Engineer: How can a helical minibinder grip a site that mixes exposed hydrophobic side chains with charges and backbone groups needing polar partners? The target is the SET domain of the human histone-lysine N-methyltransferase PRDM7.

Target sequence: PGLRIGPSGIPQAGLGVWNEASDLPLGLHFGPYEGRITEDEEAANSGYSWLITKGRNCYEYVDGKDKSSANWMRYVNCARDDEEQNLVAFQYHRQIFYRTCRVIRPGCELLVWSG

Starting binder: NLKRKIKYQVTQAIALAKQLNPEIAEILKQIKAELKKYDYKYTKKLQNLFDKLYKVLDKFEKEYPDDDDVEELSTAIDILYIFVKLYNQ

Analyst: Every structure and effect here is predicted, with no input from binding measurements. The binder's helix 4 lies across target residues including Leu51, Thr53 and Gln91. Helix 3 meets the target's Arg56 loop, and helix 1 reaches its Trp113.

Engineer: Binder Tyr54 rests against target Arg56, while binder Lys85 hydrogen-bonds to that arginine's backbone and to neighbouring Asn57. What does Tyr54Asp/Lys85Thr do?

Analyst: The modelled interface deteriorates, and no reliable pose emerges. A looser hold on the loop is plausible, though neither substitution can be blamed alone.

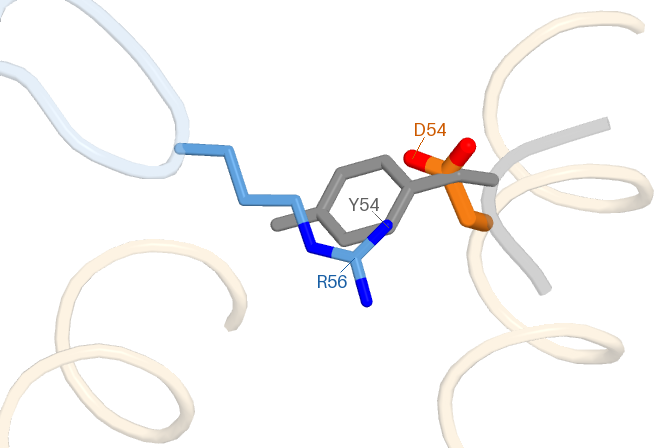
Tyr54Asp beside target Arg56, with the old side chain gray, the new one orange and target residues blue. Only one of the repeated predictions is pictured each time, with dashes for its possible hydrogen bonds; the text counts only contacts that most of the models share.

Engineer: And Tyr8Thr, removing the helix 1 ring that lies against target Trp113?

Analyst: The variant is about level with the start. Its placement is uncertain, so contacts cannot explain why.

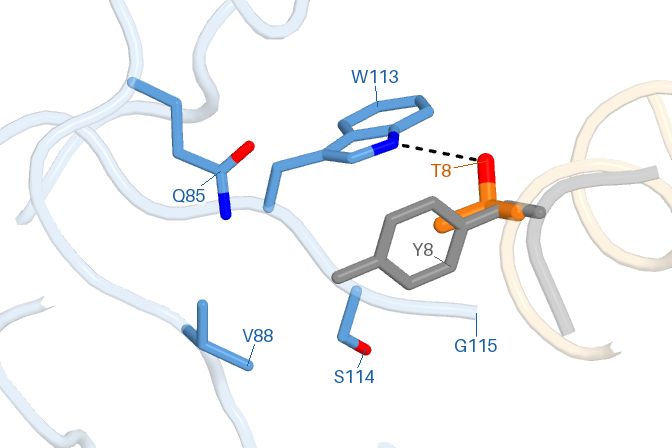
Tyr8Thr near target Val88, Trp113 and Gly115.

Engineer: Ala76, on binder helix 4, has no steady partner. What about Ala76Arg?

Analyst: The modelled interface improves, making this the incumbent, the best design so far. The arginine hydrogen-bonds to the backbone of target Ala89, which probably outweighs repulsion from target Arg99 nearby. Binder Glu71 also gains contact with target Tyr92.

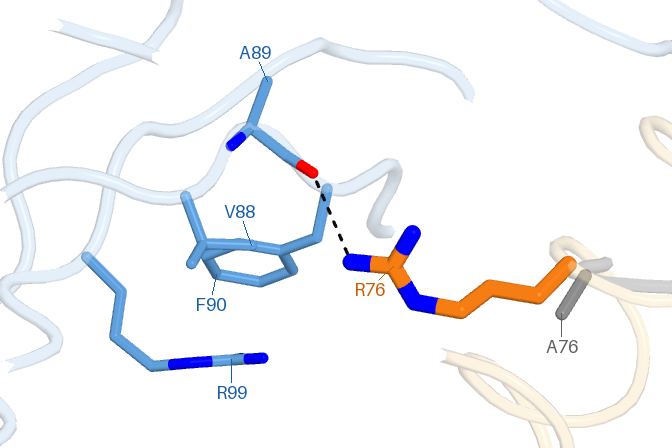
Ala76Arg near target Ala89, Phe90 and Arg99.

Engineer: Asp39Gly/Gln47Glu changes a loop residue and a helix 3 residue, neither engaging the target. Does it matter?

Analyst: Hardly, and the incumbent stays. Neither replacement finds a partner, which may explain the indifference.

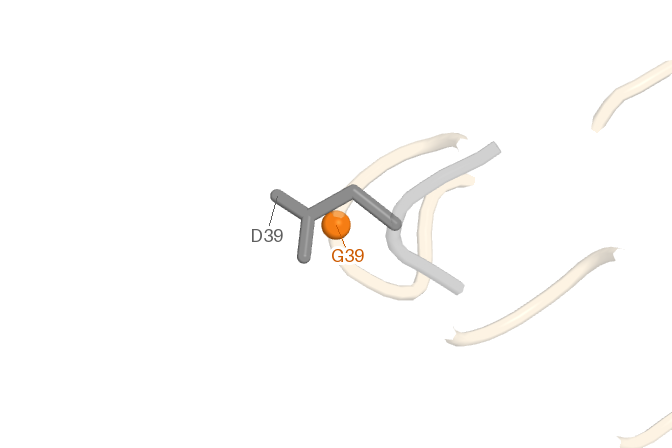
Asp39Gly, with no target residue close enough to show.

Engineer: Binder Glu72, on helix 4, touches target Phe90 and forms a salt bridge with target Arg99. How does Glu72Ser fare?

Analyst: The modelled interface deteriorates sharply, leaving no dependable pose. Short, neutral serine cannot make that bridge, which may also help binder Arg76 tolerate the positive charge beside it.

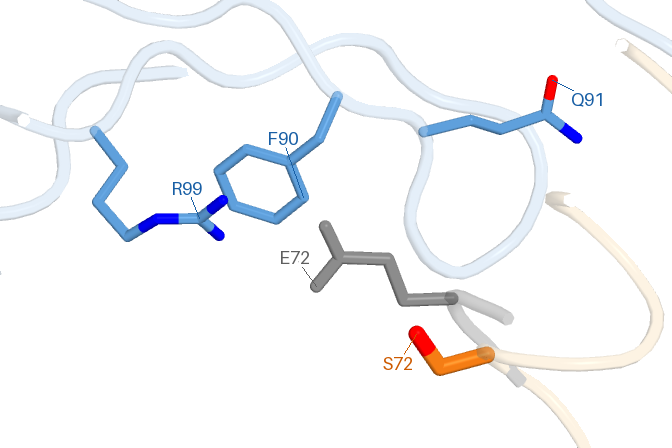
Glu72Ser near target Phe90, Gln91 and Arg99.

Engineer: In Gln19Lys/Phe83Leu, the helix 1 glutamine has no partner and the helix 4 phenylalanine grazes target Leu51. What happens?

Analyst: Little changes, and neither is kept. Lysine stays unengaged and leucine grazes the same residue, suggesting the ring is dispensable.

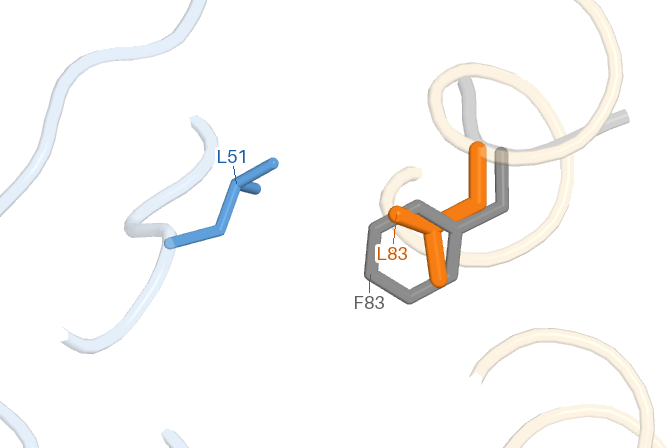
Phe83Leu beside target Leu51.

Engineer: What of Asp68Glu/Arg76Ala? These helix 4 residues hydrogen-bond to target Tyr92 and the target Ala89 backbone, respectively.

Analyst: Here the modelled interface deteriorates. Glutamate preserves the tyrosine bond, but alanine loses the backbone bond. Since arginine helps on its own, its removal is the likely cause.

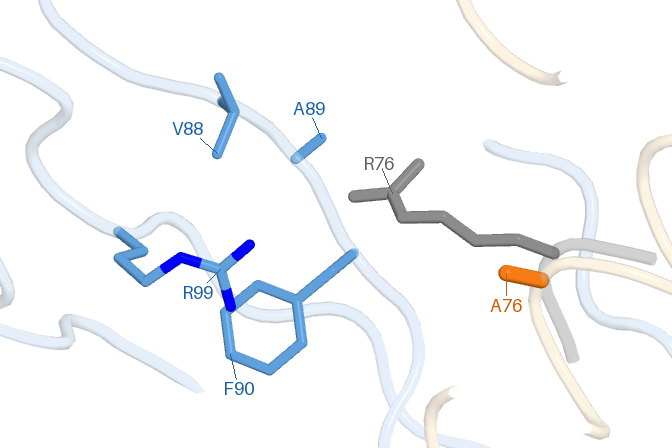
Arg76Ala near target Ala89, Phe90 and Arg99.

Engineer: Tyr81Trp/Ile82Ser alters two helix 4 residues lying against target Arg56, the isoleucine also meeting target Tyr59. The result?

Analyst: A large deterioration of the modelled interface, with no trustworthy pose. Serine may give up hydrophobic packing, or tryptophan may crowd the loop; the pairing cannot separate them.

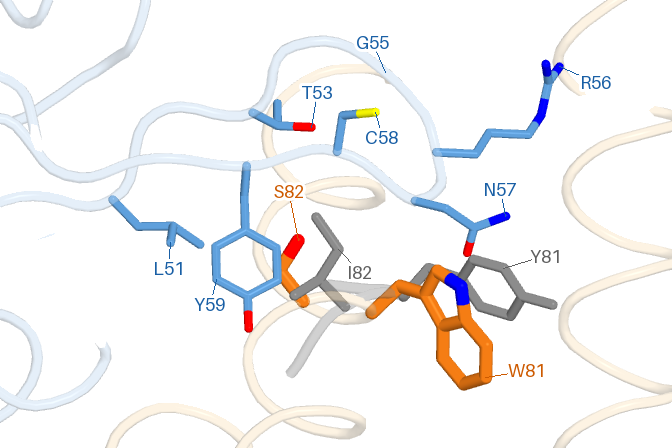
Tyr81Trp/Ile82Ser near target Leu51, Arg56 and Tyr59.

Engineer: And Tyr54Gly/Ile79Tyr? The original tyrosine leans on target Arg56, and the helix 4 isoleucine on target Thr53.

Analyst: The modelled interface deteriorates. Binder Tyr79 hydrogen-bonds to the target's Gln91 and Leu51 backbone, and the glycine backbone to target Arg56. However, some contacts with target Trp113 and Tyr92 disappear. The larger ring may shift the binder, or glycine may destabilize helix 3.

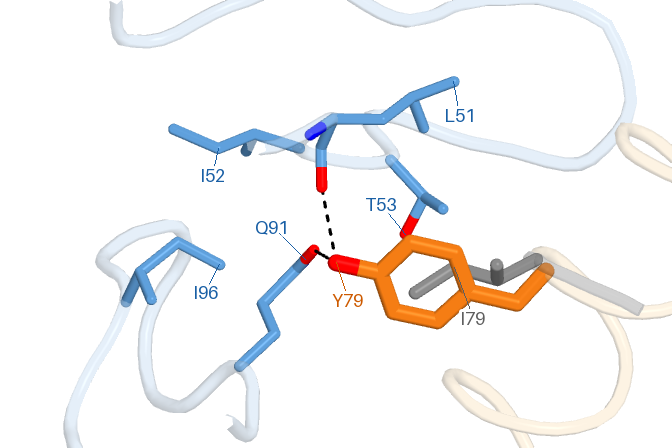
Ile79Tyr near target Leu51, Thr53 and Gln91.

Engineer: What about Lys85Asn alone, where the lysine bonds to the target's Asn57 and Arg56 backbone?

Analyst: The modelled interface probably deteriorates. Asparagine keeps only the Asn57 bond, and binder Asp58, Asp78 and Ile82 lose contact with target Arg56. Shorter reach may unsettle the packing around that loop.

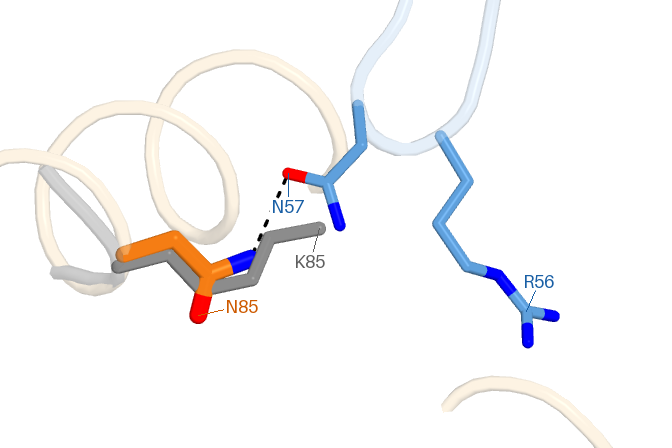
Lys85Asn beside target Arg56 and Asn57.

Engineer: In the incumbent, Arg4 lacks a steady contact, while Asp78 sits against target Thr53, Gly55 and Arg56. How does Arg4Thr/Asp78Asn compare?

Analyst: It comes out about even and is not adopted. Threonine reaches target Trp113, and asparagine keeps the aspartate's neighbours, so that negative charge seems unnecessary.

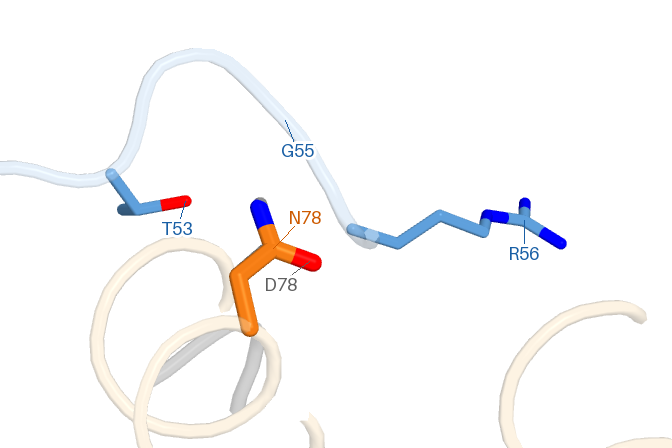
Asp78Asn near target Thr53, Gly55 and Arg56.

Engineer: Tyr8Gln/Asp58Trp replaces the ring against target Trp113 and the helix 3 acid paired with target Arg56. What follows?

Analyst: The modelled interface deteriorates. Glutamine hydrogen-bonds to target Trp113, but the new tryptophan finds no partner. As the binder tolerates threonine at position 8, the lost salt bridge is the likelier cause.

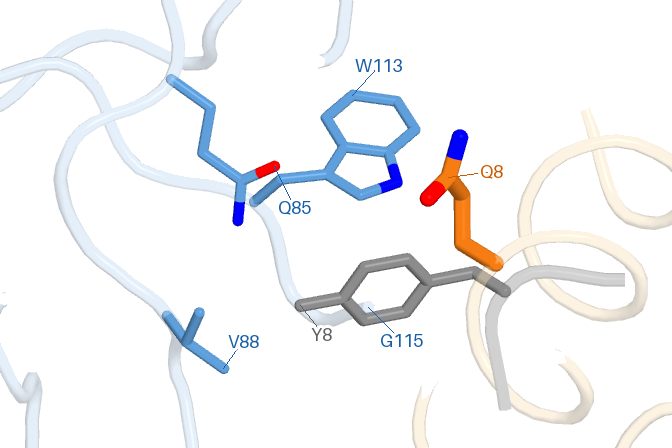
Tyr8Gln near target Val88, Trp113 and Gly115.

Engineer: And Tyr54Glu/Thr75Gln? The tyrosine contacts target Arg56, and the helix 4 threonine touches target Thr53 and Gln91.

Analyst: With this pair the modelled interface deteriorates, and the pose is unresolved. Every variant replacing binder Tyr54 suffers, hinting that its ring matters, although each carries a second substitution.

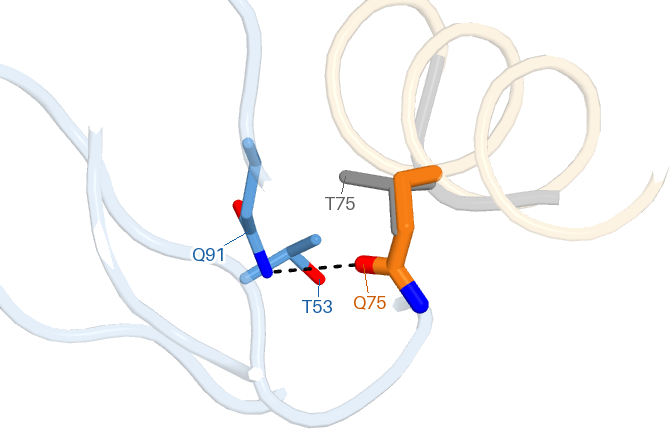
Thr75Gln beside target Thr53 and Gln91.

Engineer: Gln12Leu/Asp78Asn changes an unengaged helix 1 glutamine and the aspartate against target Thr53, Gly55 and Arg56. Any effect?

Analyst: Essentially none, so the incumbent stands. Leucine makes no lasting contact, and asparagine again seems to fill the aspartate's place.

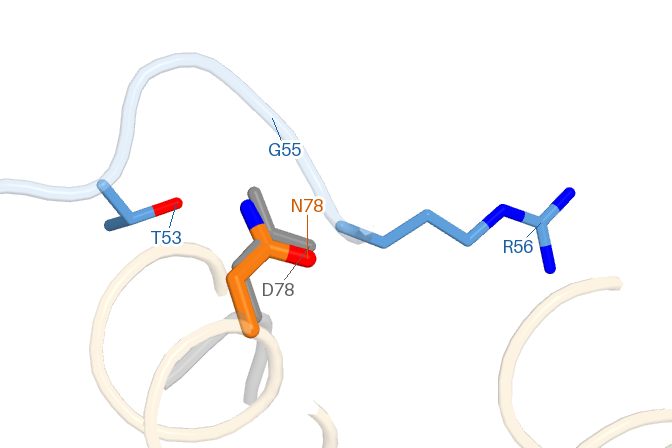
Asp78Asn with target Thr53, Gly55 and Arg56.

Engineer: What about Asp68Pro/Thr75Asn? The aspartate hydrogen-bonds to target Tyr92, and the threonine meets target Thr53 and Gln91.

Analyst: The modelled interface improves, and both join Arg76 in the incumbent. Proline rests against the tyrosine without that bond, while asparagine hydrogen-bonds to the backbone of target Gln91. The new bond may help, and proline may suit the start of helix 4, but neither effect is isolated.

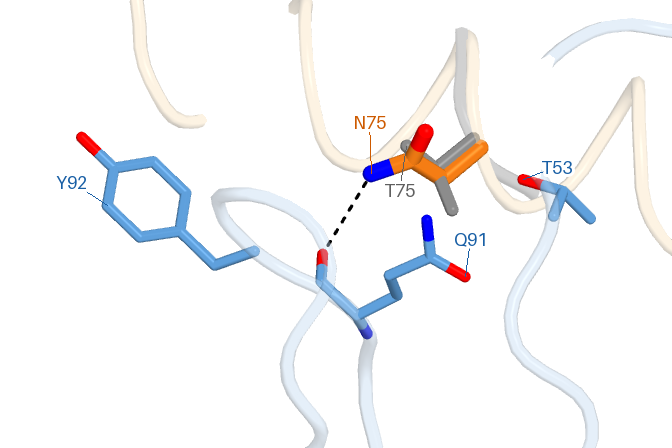
Thr75Asn near target Thr53, Gln91 and Tyr92.

Engineer: Thr11Lys/Phe83Leu replaces a partnerless helix 1 threonine and the ring touching target Leu51. How does it fare?

Analyst: The modelled interface holds steady, and neither is retained. Lysine forms a salt bridge with target Asp82, while leucine only brushes target Leu51. An exposed bridge may gain little over contact with water.

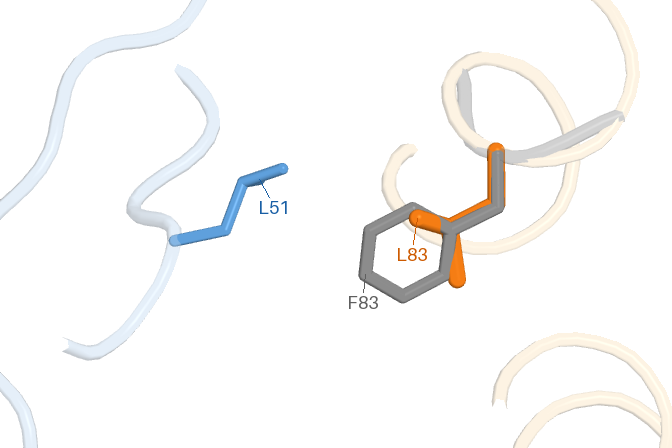
Phe83Leu next to target Leu51.

Engineer: And Asp78Asn/Leu86Lys? The aspartate lies against target Thr53, Gly55 and Arg56, and the leucine, late in helix 4, against target Tyr59.

Analyst: This pair improves the modelled interface and is carried forward. Lysine forms a salt bridge with target Glu41 and hydrogen-bonds to target Tyr59 and Tyr61. Asparagine keeps the same neighbours. Its other pairings change little, which points toward the lysine, though no variant isolates that.

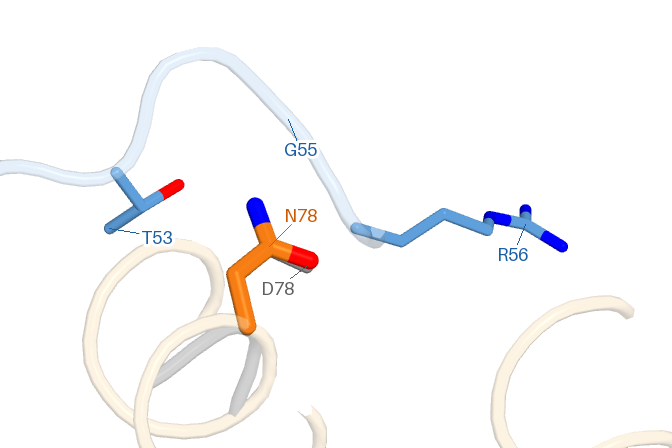
Asp78Asn alongside target Thr53, Gly55 and Arg56.

Engineer: What does Asp39Gly/Glu63Lys do, at loop and helix 3 positions without steady target contacts?

Analyst: The modelled interface is much the same, so the incumbent remains. Both replacements stay unengaged, suggesting these charges matter little.

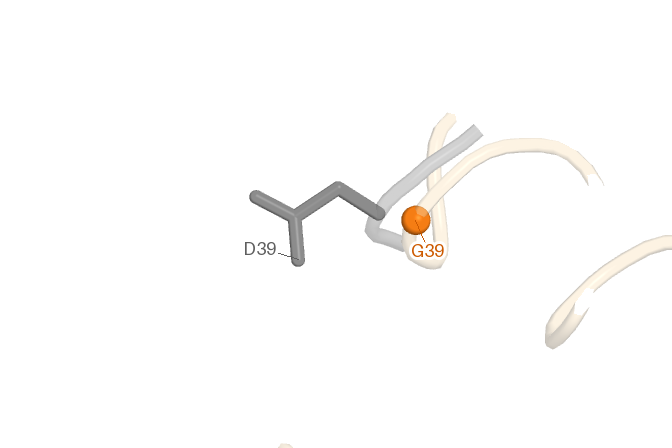
Asp39Gly, with no target residue within drawing range.

Engineer: And Lys37Ala, at a helix 2 position with no target partner?

Analyst: There is no appreciable change, and it is not kept. Alanine makes no steady contact either, presumably because it lies outside the binding face.

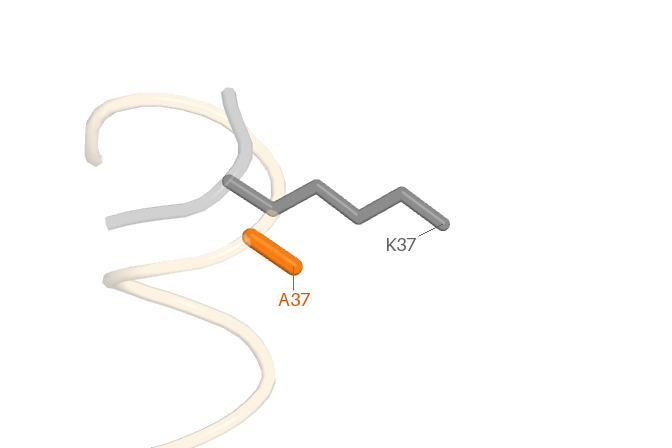
Lys37Ala, with no target residue near enough to appear.

Engineer: Which design is best overall?

Analyst: The one carrying Asp68Pro/Thr75Asn/Ala76Arg/Asp78Asn/Leu86Lys. Its modelled interface improves greatly on the start and is predicted with moderate confidence.

Final binder: NLKRKIKYQVTQAIALAKQLNPEIAEILKQIKAELKKYDYKYTKKLQNLFDKLYKVLDKFEKEYPDDPDVEELSNRINILYIFVKKYNQ

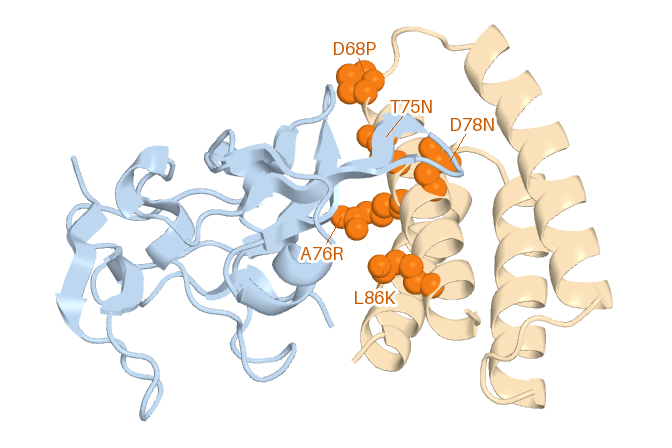
The final complex, with the target pale blue, the binder pale orange and side chains that differ from the start as orange spheres.

Engineer: What does this target want from a binder?

Analyst: The predictions favor a helix 4 that combines polar anchors with hydrophobic packing. They favor an acid at binder position 72 facing target Arg99, and hydrogen-bonding side chains, Asn75 and Arg76, reaching the target backbone at Gln91 and Ala89. Binder Pro68 fits against target Tyr92, while binder Lys86 offers a positive charge to the target's Glu41, Tyr59 and Tyr61.

Between those ends, binder Ile79 and Ile82 cover the target's Leu51, Thr53 and Tyr59. Around target Arg56, the favored arrangement keeps the binder's Tyr54 and Tyr81 rings and acidic Asp58, although that evidence comes from paired substitutions. Binder positions 78 and 83 tolerate conservative changes, and substitutions away from the interface offer little.

The predictions argue against removing the binder's Glu72 or Arg76, stripping away the partners of target Arg56, and probably shortening binder Lys85. Extra bulk at binder positions 79 and 81, or a small polar residue at 82, also warrants caution.